# Mutating a minibinder against UPF0301 protein KDC71_18065

The target was UPF0301 protein KDC71_18065 from an Acidobacteriota bacterium.

Target sequence: MMFSQQNQDGDDAVRDFRNTAPGILIAMPQLTDPNFEKTVVLMLEHNDKGALGLVMNRPTQIRVEEIMQALEMEWQGDPNRMVFRGGPVMNELGWAIHQPFPFPSLEGGVELVPGIHLSTAPERLRLLGLRPPERMVFLLGAAGWGEGQLDWEIGEGVWMLGQATPELLFDTPHENMWEQAFREQGIDPNLLSIHPEYRSSD

Starting binder: MIKYSKGYLRDIIRFLRDNMKLVEEIFEVLKELYKKADEDDEKEIFEYLKENYDLTDEQIDFLIFQMKGYLILQNR

Structure prediction before any mutation:
């Protein structure tokens, strides 16, 4: 690793915080905003104009079946599958995050990372409802940051950066996801609560 | 079948990120329009958005689709 630092001698001296997508943000314990406390946020886009993400570990009382019925679409999955709250803004927006799925067309969706896709198009939602994959999360709303706002928050140490993986985002119970995300970074979240000066190891 | 341009979802995500306040304003306008809307008023709502906002047809279709699902959930 010391010799990797020599490879970074050039223009790598400043870590660029402007591109957290694709990836996750993990709320540091000192982040006490009720909208984000103990959250894991999947980043969709981050650039000079701002950032957009989805909180992955906050369930609602709304069932996916209810959304699908509202859209006049069939739901063949578990009738008790919960909808998650993706964040405090644009609550009208619905998003499907899911494993790879054999859509007849690639349009209307995007692969965020290997194993994690995003879909919002009506025809994609209809197909997902007819043959729901095991790894699927439906969300309402989003987390948004204005120009430079997320970069500033990262500089203040209120977010840790992490990798988006299917195992974390689909296979981890939502109530365990925050702690599991820290442990995947090699960090005990209990130490962060005792020693708030600990910094992200990004 | 609805036609989507190549890169449609990436373009929608960028639009939402760049215009979060405008999008929230448009959703409030849509809520008011749908309070009095009935039957086939969706074409009139589409044209209202087209006339009053600098939006593409794909952006308008996206926003209307999202609003319809939201309004039904709100009434349950």
């Amino acid at each position: 690793m010391m010799f990797s630092q020599q490879n970074q001698d050039g223009d790598d001296a400043v870590r660029d915080f402007r591109n957290t997508a694709p990836g996750i943000l993990i709320a540091m314990p000192q982040l006490t905003d009720p909208n984000f406390e103990k959250t894991v946020v999947l980043m969709l886009e981050h650039n000079d104009k701002g950032a957009l993400g989805l909180v992955m570990n906050r369930p609602t009382q709304i069932r996916v079946e209810e959304i699908m019925q509202a859209l006049e679409m069939e739901w063949q999955g578990d009738p008790n599958r919960m909808v998650f709250r993706g964040g405090p803004v644009m609550n009208e927006l619905g998003w499907a995050i899911h494993q790879p799925f054999p859509f007849p067309s690639l349009e209307g969706g995007v692969e965020l990372v290997p194993g994690i896709h995003l879909s919002t198009a009506p025809e994609r939602l209809r197909l997902l409802g007819l043959r729901p994959p095991e790894r699927m999360v439906f969300l309402l709303g989003a987390a948004g940051w204005g120009e430079g706002q997320l970069d500033w928050e990262i500089g203040e140490g209120v977010w840790m950066l992490g990798q988006a993986t299917p195992e974390l985002l689909f296979d981890t119970p939502h109530e365990n996801m925050w702690e599991q995300a820290f442990r995947e970074q090699g960090i005990d979240p209990n130490l962060l609560s005792i020693h708030p000066e600990y910094r992200s190891s990004d | 079948m609805i036609k989507y341009s190549k890169g449609y979802l990436r373009d929608i995500i960028r639009f939402l990120r760049d215009n979060m306040k405008l999008v929230e304003e448009i959703f409030e306008v849509l809520k008011e329009l749908y309070k009095k809307a009935d039957e086939d008023d969706e074409k009139e709502i589409f044209e209202y958005l087209k006339e009053n906002y600098d939006l593409t047809d794909e952006q308008i279709d996206f926003l209307i689709f999202q609003m319809k699902g939201y309004l039904i959930l709100q009434n349950r």

All structures and binding changes described here came from computational modelling, and none was measured.

## 1. Glutamine in place of Arg10

Following the introduction of glutamine in place of the binder's Arg10, predicted binding was essentially unaltered, and the starting design remained the reference. The arginine, in helix 1, had rested against target Val110 and hydrogen-bonded to the backbone of Leu44. Glutamine kept only the Val110 contact, while binder Tyr4 and Ile13 picked up target Gly108 and Leu44, respectively. The hydrogen bond was apparently dispensable or compensated for.

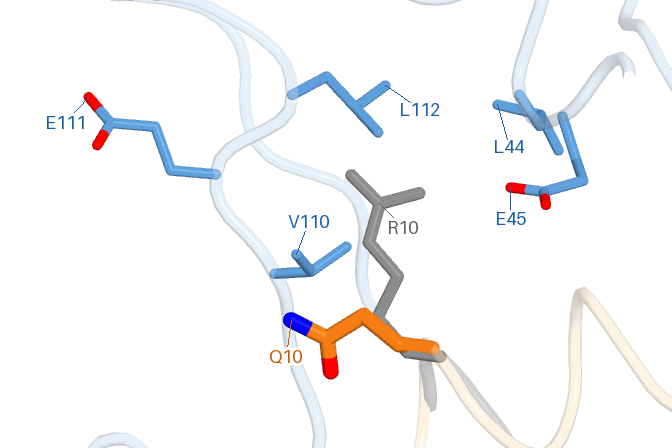
Glutamine (orange) in place of Arg10 (gray), with target residues including Leu44 and Val110 in blue. Here and below, any dashes link polar atoms that lie close in one sampled model; only those that persist from model to model count as bonds in the text.

## 2. Leucine in place of Phe65

With leucine present in place of Phe65, modelled binding appeared diminished, so the reference stood. From helix 3, the phenyl ring had spanned a hydrophobic patch formed by target Leu71, Met73, Pro122 and Leu125. Leucine reached only Pro122, suggesting that this patch needed bulk as well as hydrophobicity.

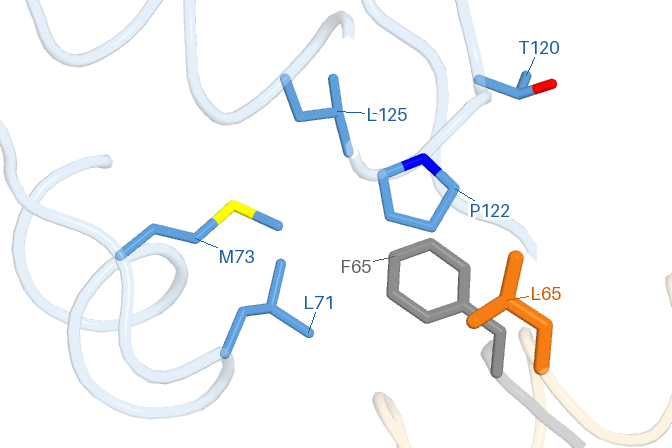
Leucine in place of Phe65, with target Leu71, Met73, Pro122 and Leu125.

## 3. Isoleucine in place of Arg76

With isoleucine in place of Arg76, the computed association seemed to hold, and the reference was unchanged. The binder's last residue gave up a salt bridge to target Glu66 and merely grazed Glu66 and Ala70. An ion pair at a chain end, where fraying is common, may have been worth little.

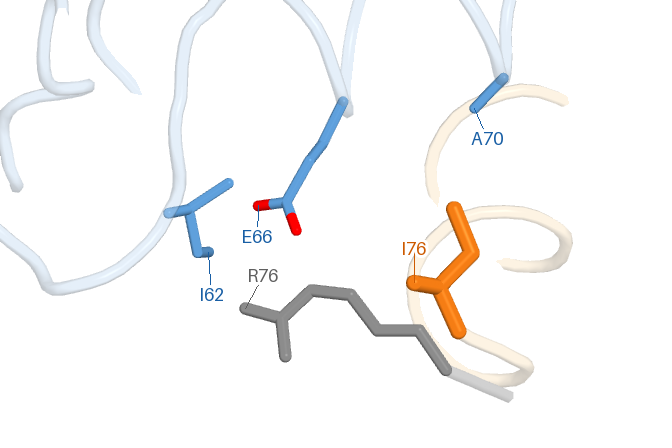
Isoleucine in place of Arg76, with target Ile62, Glu66 and Ala70.

## 4. Tyrosine in place of Phe27

For the variant with tyrosine in place of Phe27, predicted affinity declined, and the mutation was dropped. Either ring lay against target Glu92 and Leu93, but the surroundings shifted: among other changes, binder Met67 lost target Glu92 and binder Tyr70 lost target Asn91. Accommodating the hydroxyl may have disturbed how helix 3 met this target loop.

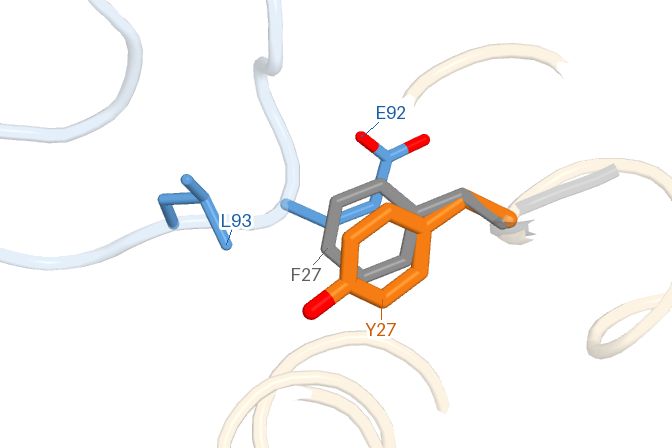
Tyrosine in place of Phe27, with target Glu92 and Leu93.

## 5. Leucine in place of Phe27

After leucine was put in place of Phe27, predicted binding was enhanced, and this variant became the reference. Leucine retained target Glu92 and Leu93 and added Met90, although binder Met20 lost its own contact with that methionine. Farther away, binder Tyr4, Tyr8 and Ile13 gained target Glu107, Gly108 and Glu45, respectively. A branched aliphatic side chain probably fitted the loop better than either flat ring.

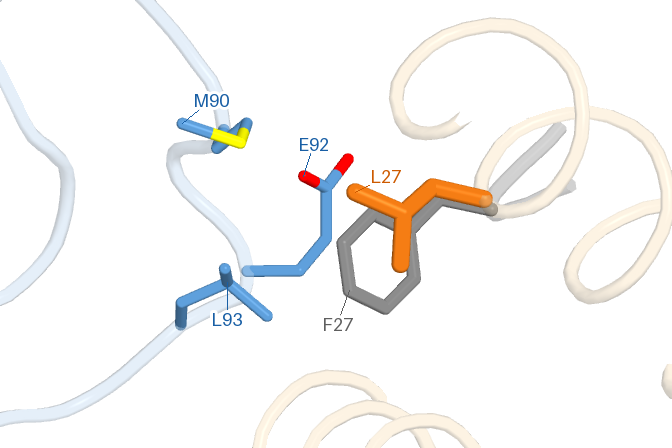
Leucine in place of Phe27, with target Met90, Glu92 and Leu93.

## 6. Phenylalanine in place of Arg76

In the presence of phenylalanine in place of Arg76, computed binding appeared weaker, so arginine stayed. In the current reference it hydrogen-bonded to target Gln69, which the ring only brushed. Binder Ile13 also lost target Glu45. Since isoleucine had been tolerated earlier, losing arginine was an incomplete explanation; a large ring with little to cover may have been a liability itself.

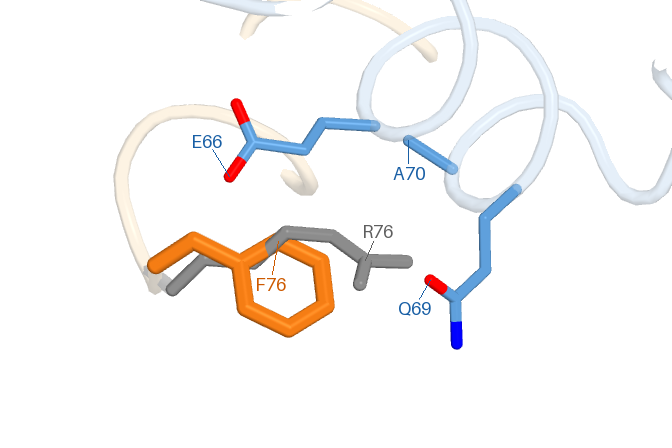
Phenylalanine in place of Arg76, with target Glu66, Gln69 and Ala70.

## 7. Valine in place of Ile2

With valine in place of Ile2, the modelled association seemed unchanged, and the reference was retained. Both side chains, in the binder's N-terminal loop, made only glancing contact with target Glu123, so trimming a carbon had little to disrupt.

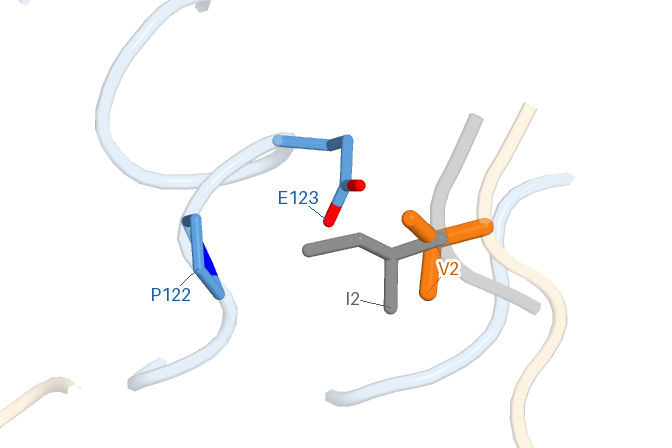
Valine in place of Ile2, with target Pro122 and Glu123.

## 8. Glutamate in place of Lys6

For the variant carrying glutamate in place of Lys6, predicted affinity fell, and lysine was kept. Lysine had only skimmed target Glu107, and glutamate found no stable partner. Binder Tyr4 also lost target Glu107, while binder Tyr8 and Leu9 lost target Gly108. Repulsion between the glutamates plausibly loosened this whole stretch.

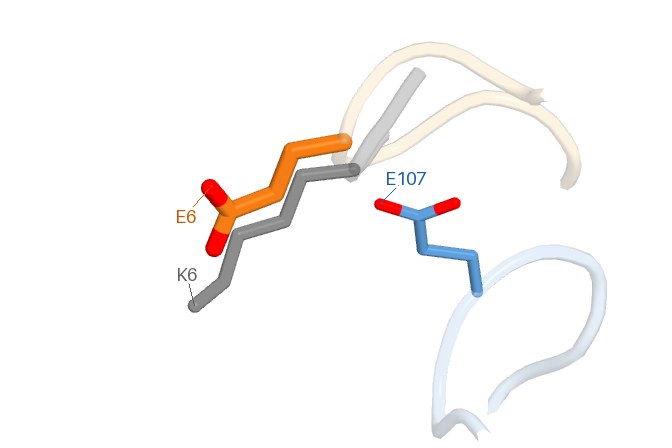
Glutamate in place of Lys6, with target Glu107.

## 9. Arginine in place of Tyr4

Following the introduction of arginine in place of Tyr4, computed binding was enhanced, and the mutation joined Leu27 in the reference. Tyrosine had lain against target Glu107, Gly108 and Ala121. Arginine gave up Gly108 but kept the others and reached Glu123, forming a salt bridge. A positive charge likely suited this acidic part of the target.

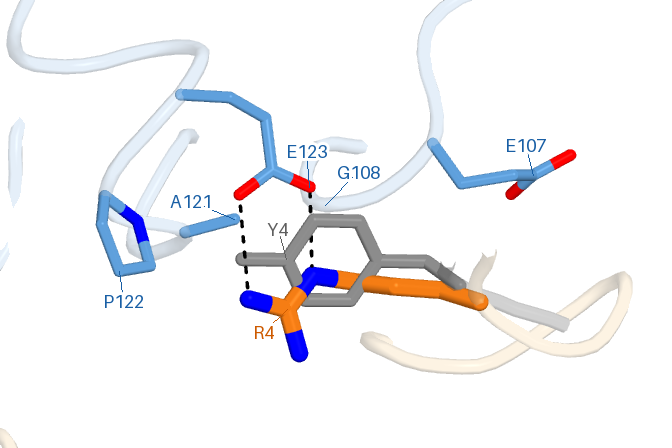
Arginine in place of Tyr4, with target Glu107, Ala121 and Glu123.

## 10. Alanine in place of Ile72

With alanine present in place of Ile72, modelled binding appeared stronger, and the variant became the reference, with Arg4 and Leu27 retained. Both side chains touched target Ala70 from helix 3. Elsewhere, binder Ile13 gained target Leu44, and binder Arg4 lost its packing against target Glu123 while keeping the salt bridge. The contacts did not readily explain the gain, though alanine's smaller size or greater helix propensity may have helped.

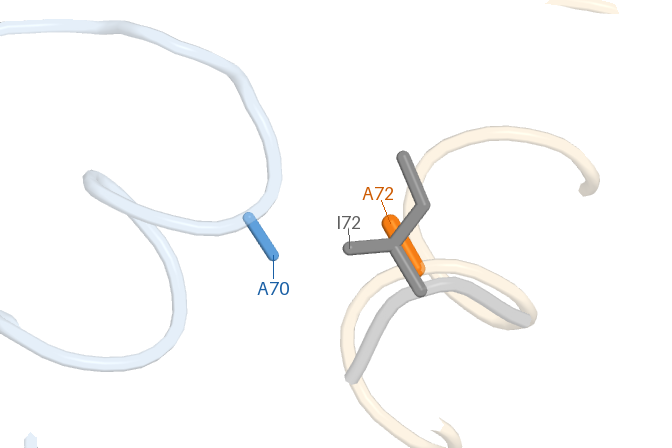
Alanine in place of Ile72, with target Ala70.

## 11. Tryptophan in place of Met20

With tryptophan in place of Met20, the predicted association seemed to hold, and the reference kept methionine. That helix 1 residue had touched target Met90 and Gly144. Tryptophan added Val89 and Trp145, along with a hydrogen bond to the Trp145 backbone, while binder Phe62 lost target Thr120. The cost of accommodating the indole may have offset its broader footprint.

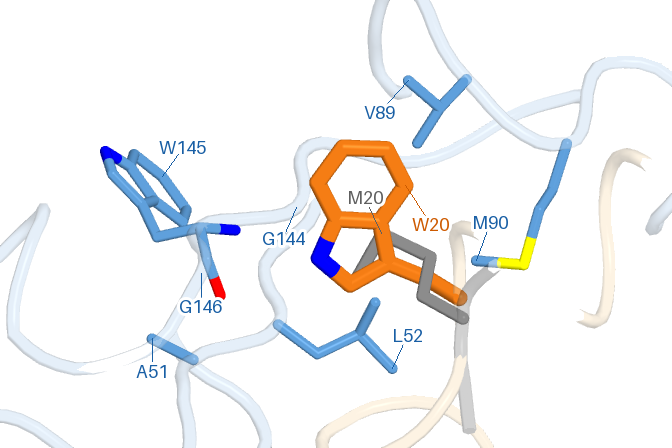
Tryptophan in place of Met20, with target Val89, Met90, Gly144 and Trp145.

## 12. Lysine in place of Arg10

For the variant with lysine in place of Arg10, computed affinity held steady, leaving the reference as it was. Arginine by now hydrogen-bonded to the backbone of target Glu111; lysine lost that bond but stayed against Val110. As with glutamine, the guanidinium group seemed unnecessary here.

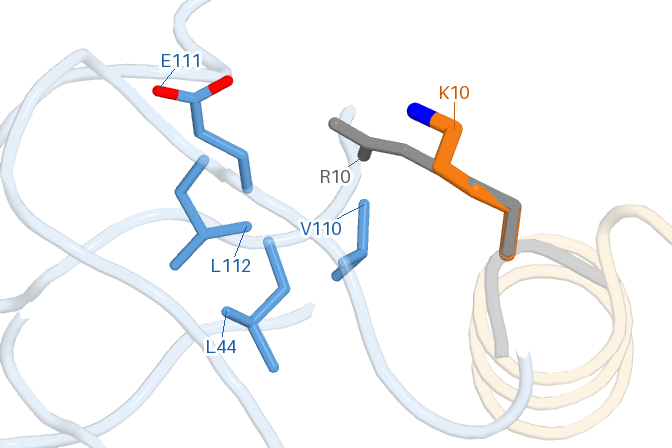
Lysine in place of Arg10, with target Val110 and Glu111.

## 13. Lysine in place of Arg17

After lysine was put in place of Arg17, predicted binding was about the same, and the mutation was not carried forward. From helix 1, arginine had lain along target Glu45, Gly50 and Ala51 and hydrogen-bonded to the backbones of Lys49, Ala51 and Trp145. Lysine kept the packing, added Leu52 and bonded to Asn47 instead, apparently an even trade.

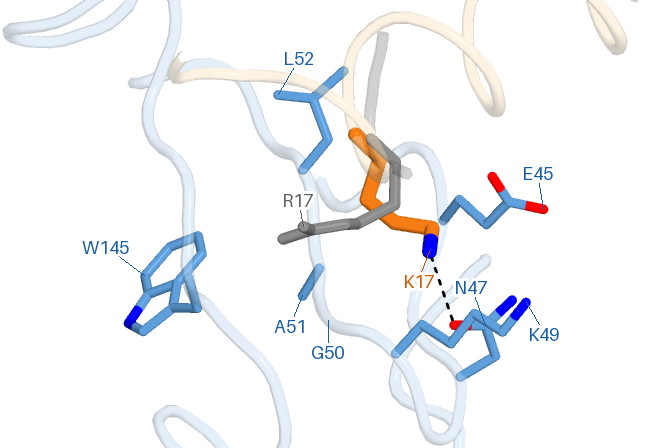
Lysine in place of Arg17, with target Glu45, Asn47, Ala51, Leu52 and Trp145.

## 14. Alanine in place of Leu27

In the presence of alanine in place of Leu27, modelled binding appeared diminished, so leucine remained. Alanine still touched target Glu92 but fell short of Met90 and Leu93. Taken with the aromatic variants, this suggested that the position needed enough reach to meet both hydrophobic residues, in a shape that fitted them.

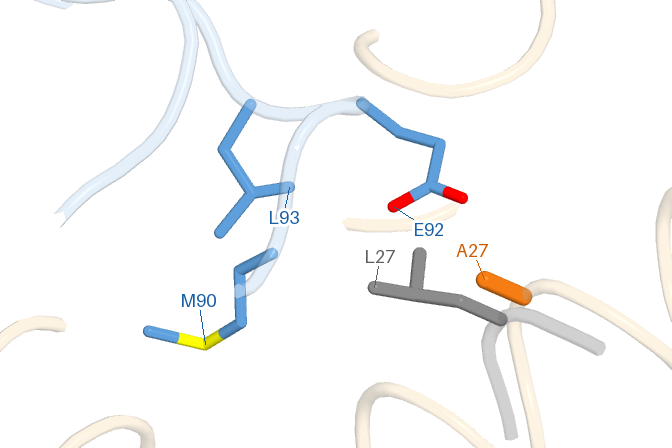
Alanine in place of Leu27, with target Met90, Glu92 and Leu93.

## 15. Isoleucine in place of Arg17

With isoleucine in place of Arg17, the computed association seemed to hold, and the reference stood. Arginine's hydrogen bonds to the target backbone disappeared, but isoleucine still met Glu45, Gly50 and Ala51 and added Lys49 and Leu52. Nonpolar packing could apparently substitute for charge and hydrogen bonding here.

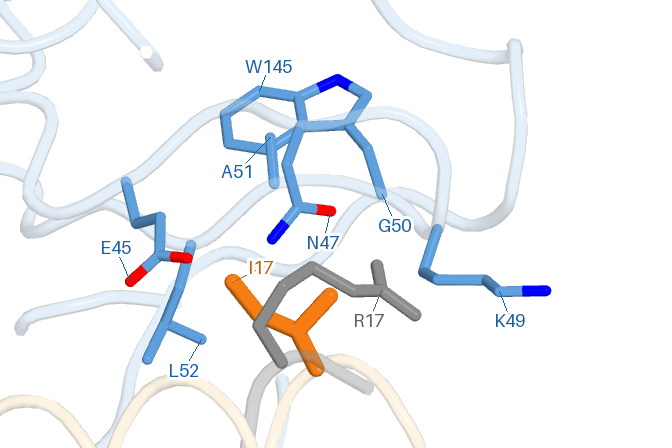
Isoleucine in place of Arg17, with target Glu45, Lys49, Gly50, Ala51 and Leu52.

## The best design and what the target favored

The best design was variant 10, with arginine in place of Tyr4, leucine in place of Phe27 and alanine in place of Ile72. Its predicted binding was far better than that of the starting design, and its interface was modelled with confidence.

Final binder: MIKRSKGYLRDIIRFLRDNMKLVEEILEVLKELYKKADEDDEKEIFEYLKENYDLTDEQIDFLIFQMKGYLALQNR

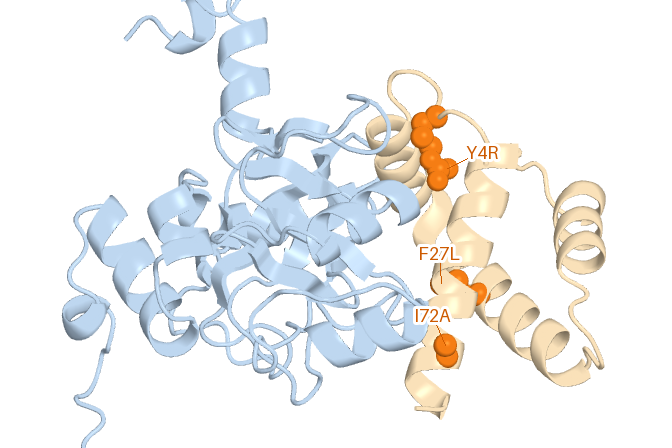
The final complex, with the target in pale blue, the binder in pale orange and its mutated side chains Arg4, Leu27 and Ala72 as orange spheres.

The predictions favored hydrophobic side chains matched to the shape of each target patch. Binder position 27 did best with leucine against target Met90 and Leu93, whereas position 65 preferred phenylalanine across target Leu71, Met73, Pro122 and Leu125. At position 72, facing target Ala70, alanine did better than isoleucine. Binder Leu9, Ile13, Leu16, Phe62, Gln66 and Leu73 also lined the interface, but their importance went untested.

Near target Glu107 and Glu123, the predictions favored positive charge, with arginine at binder position 4 and lysine over glutamate at 6. Binder positions 2, 10, 17 and 20 tolerated the mutations tried, without gain. The choices to avoid, by these predictions, were an acid at position 6, alanine or either tested aromatic residue at 27, leucine at 65 and phenylalanine at 76.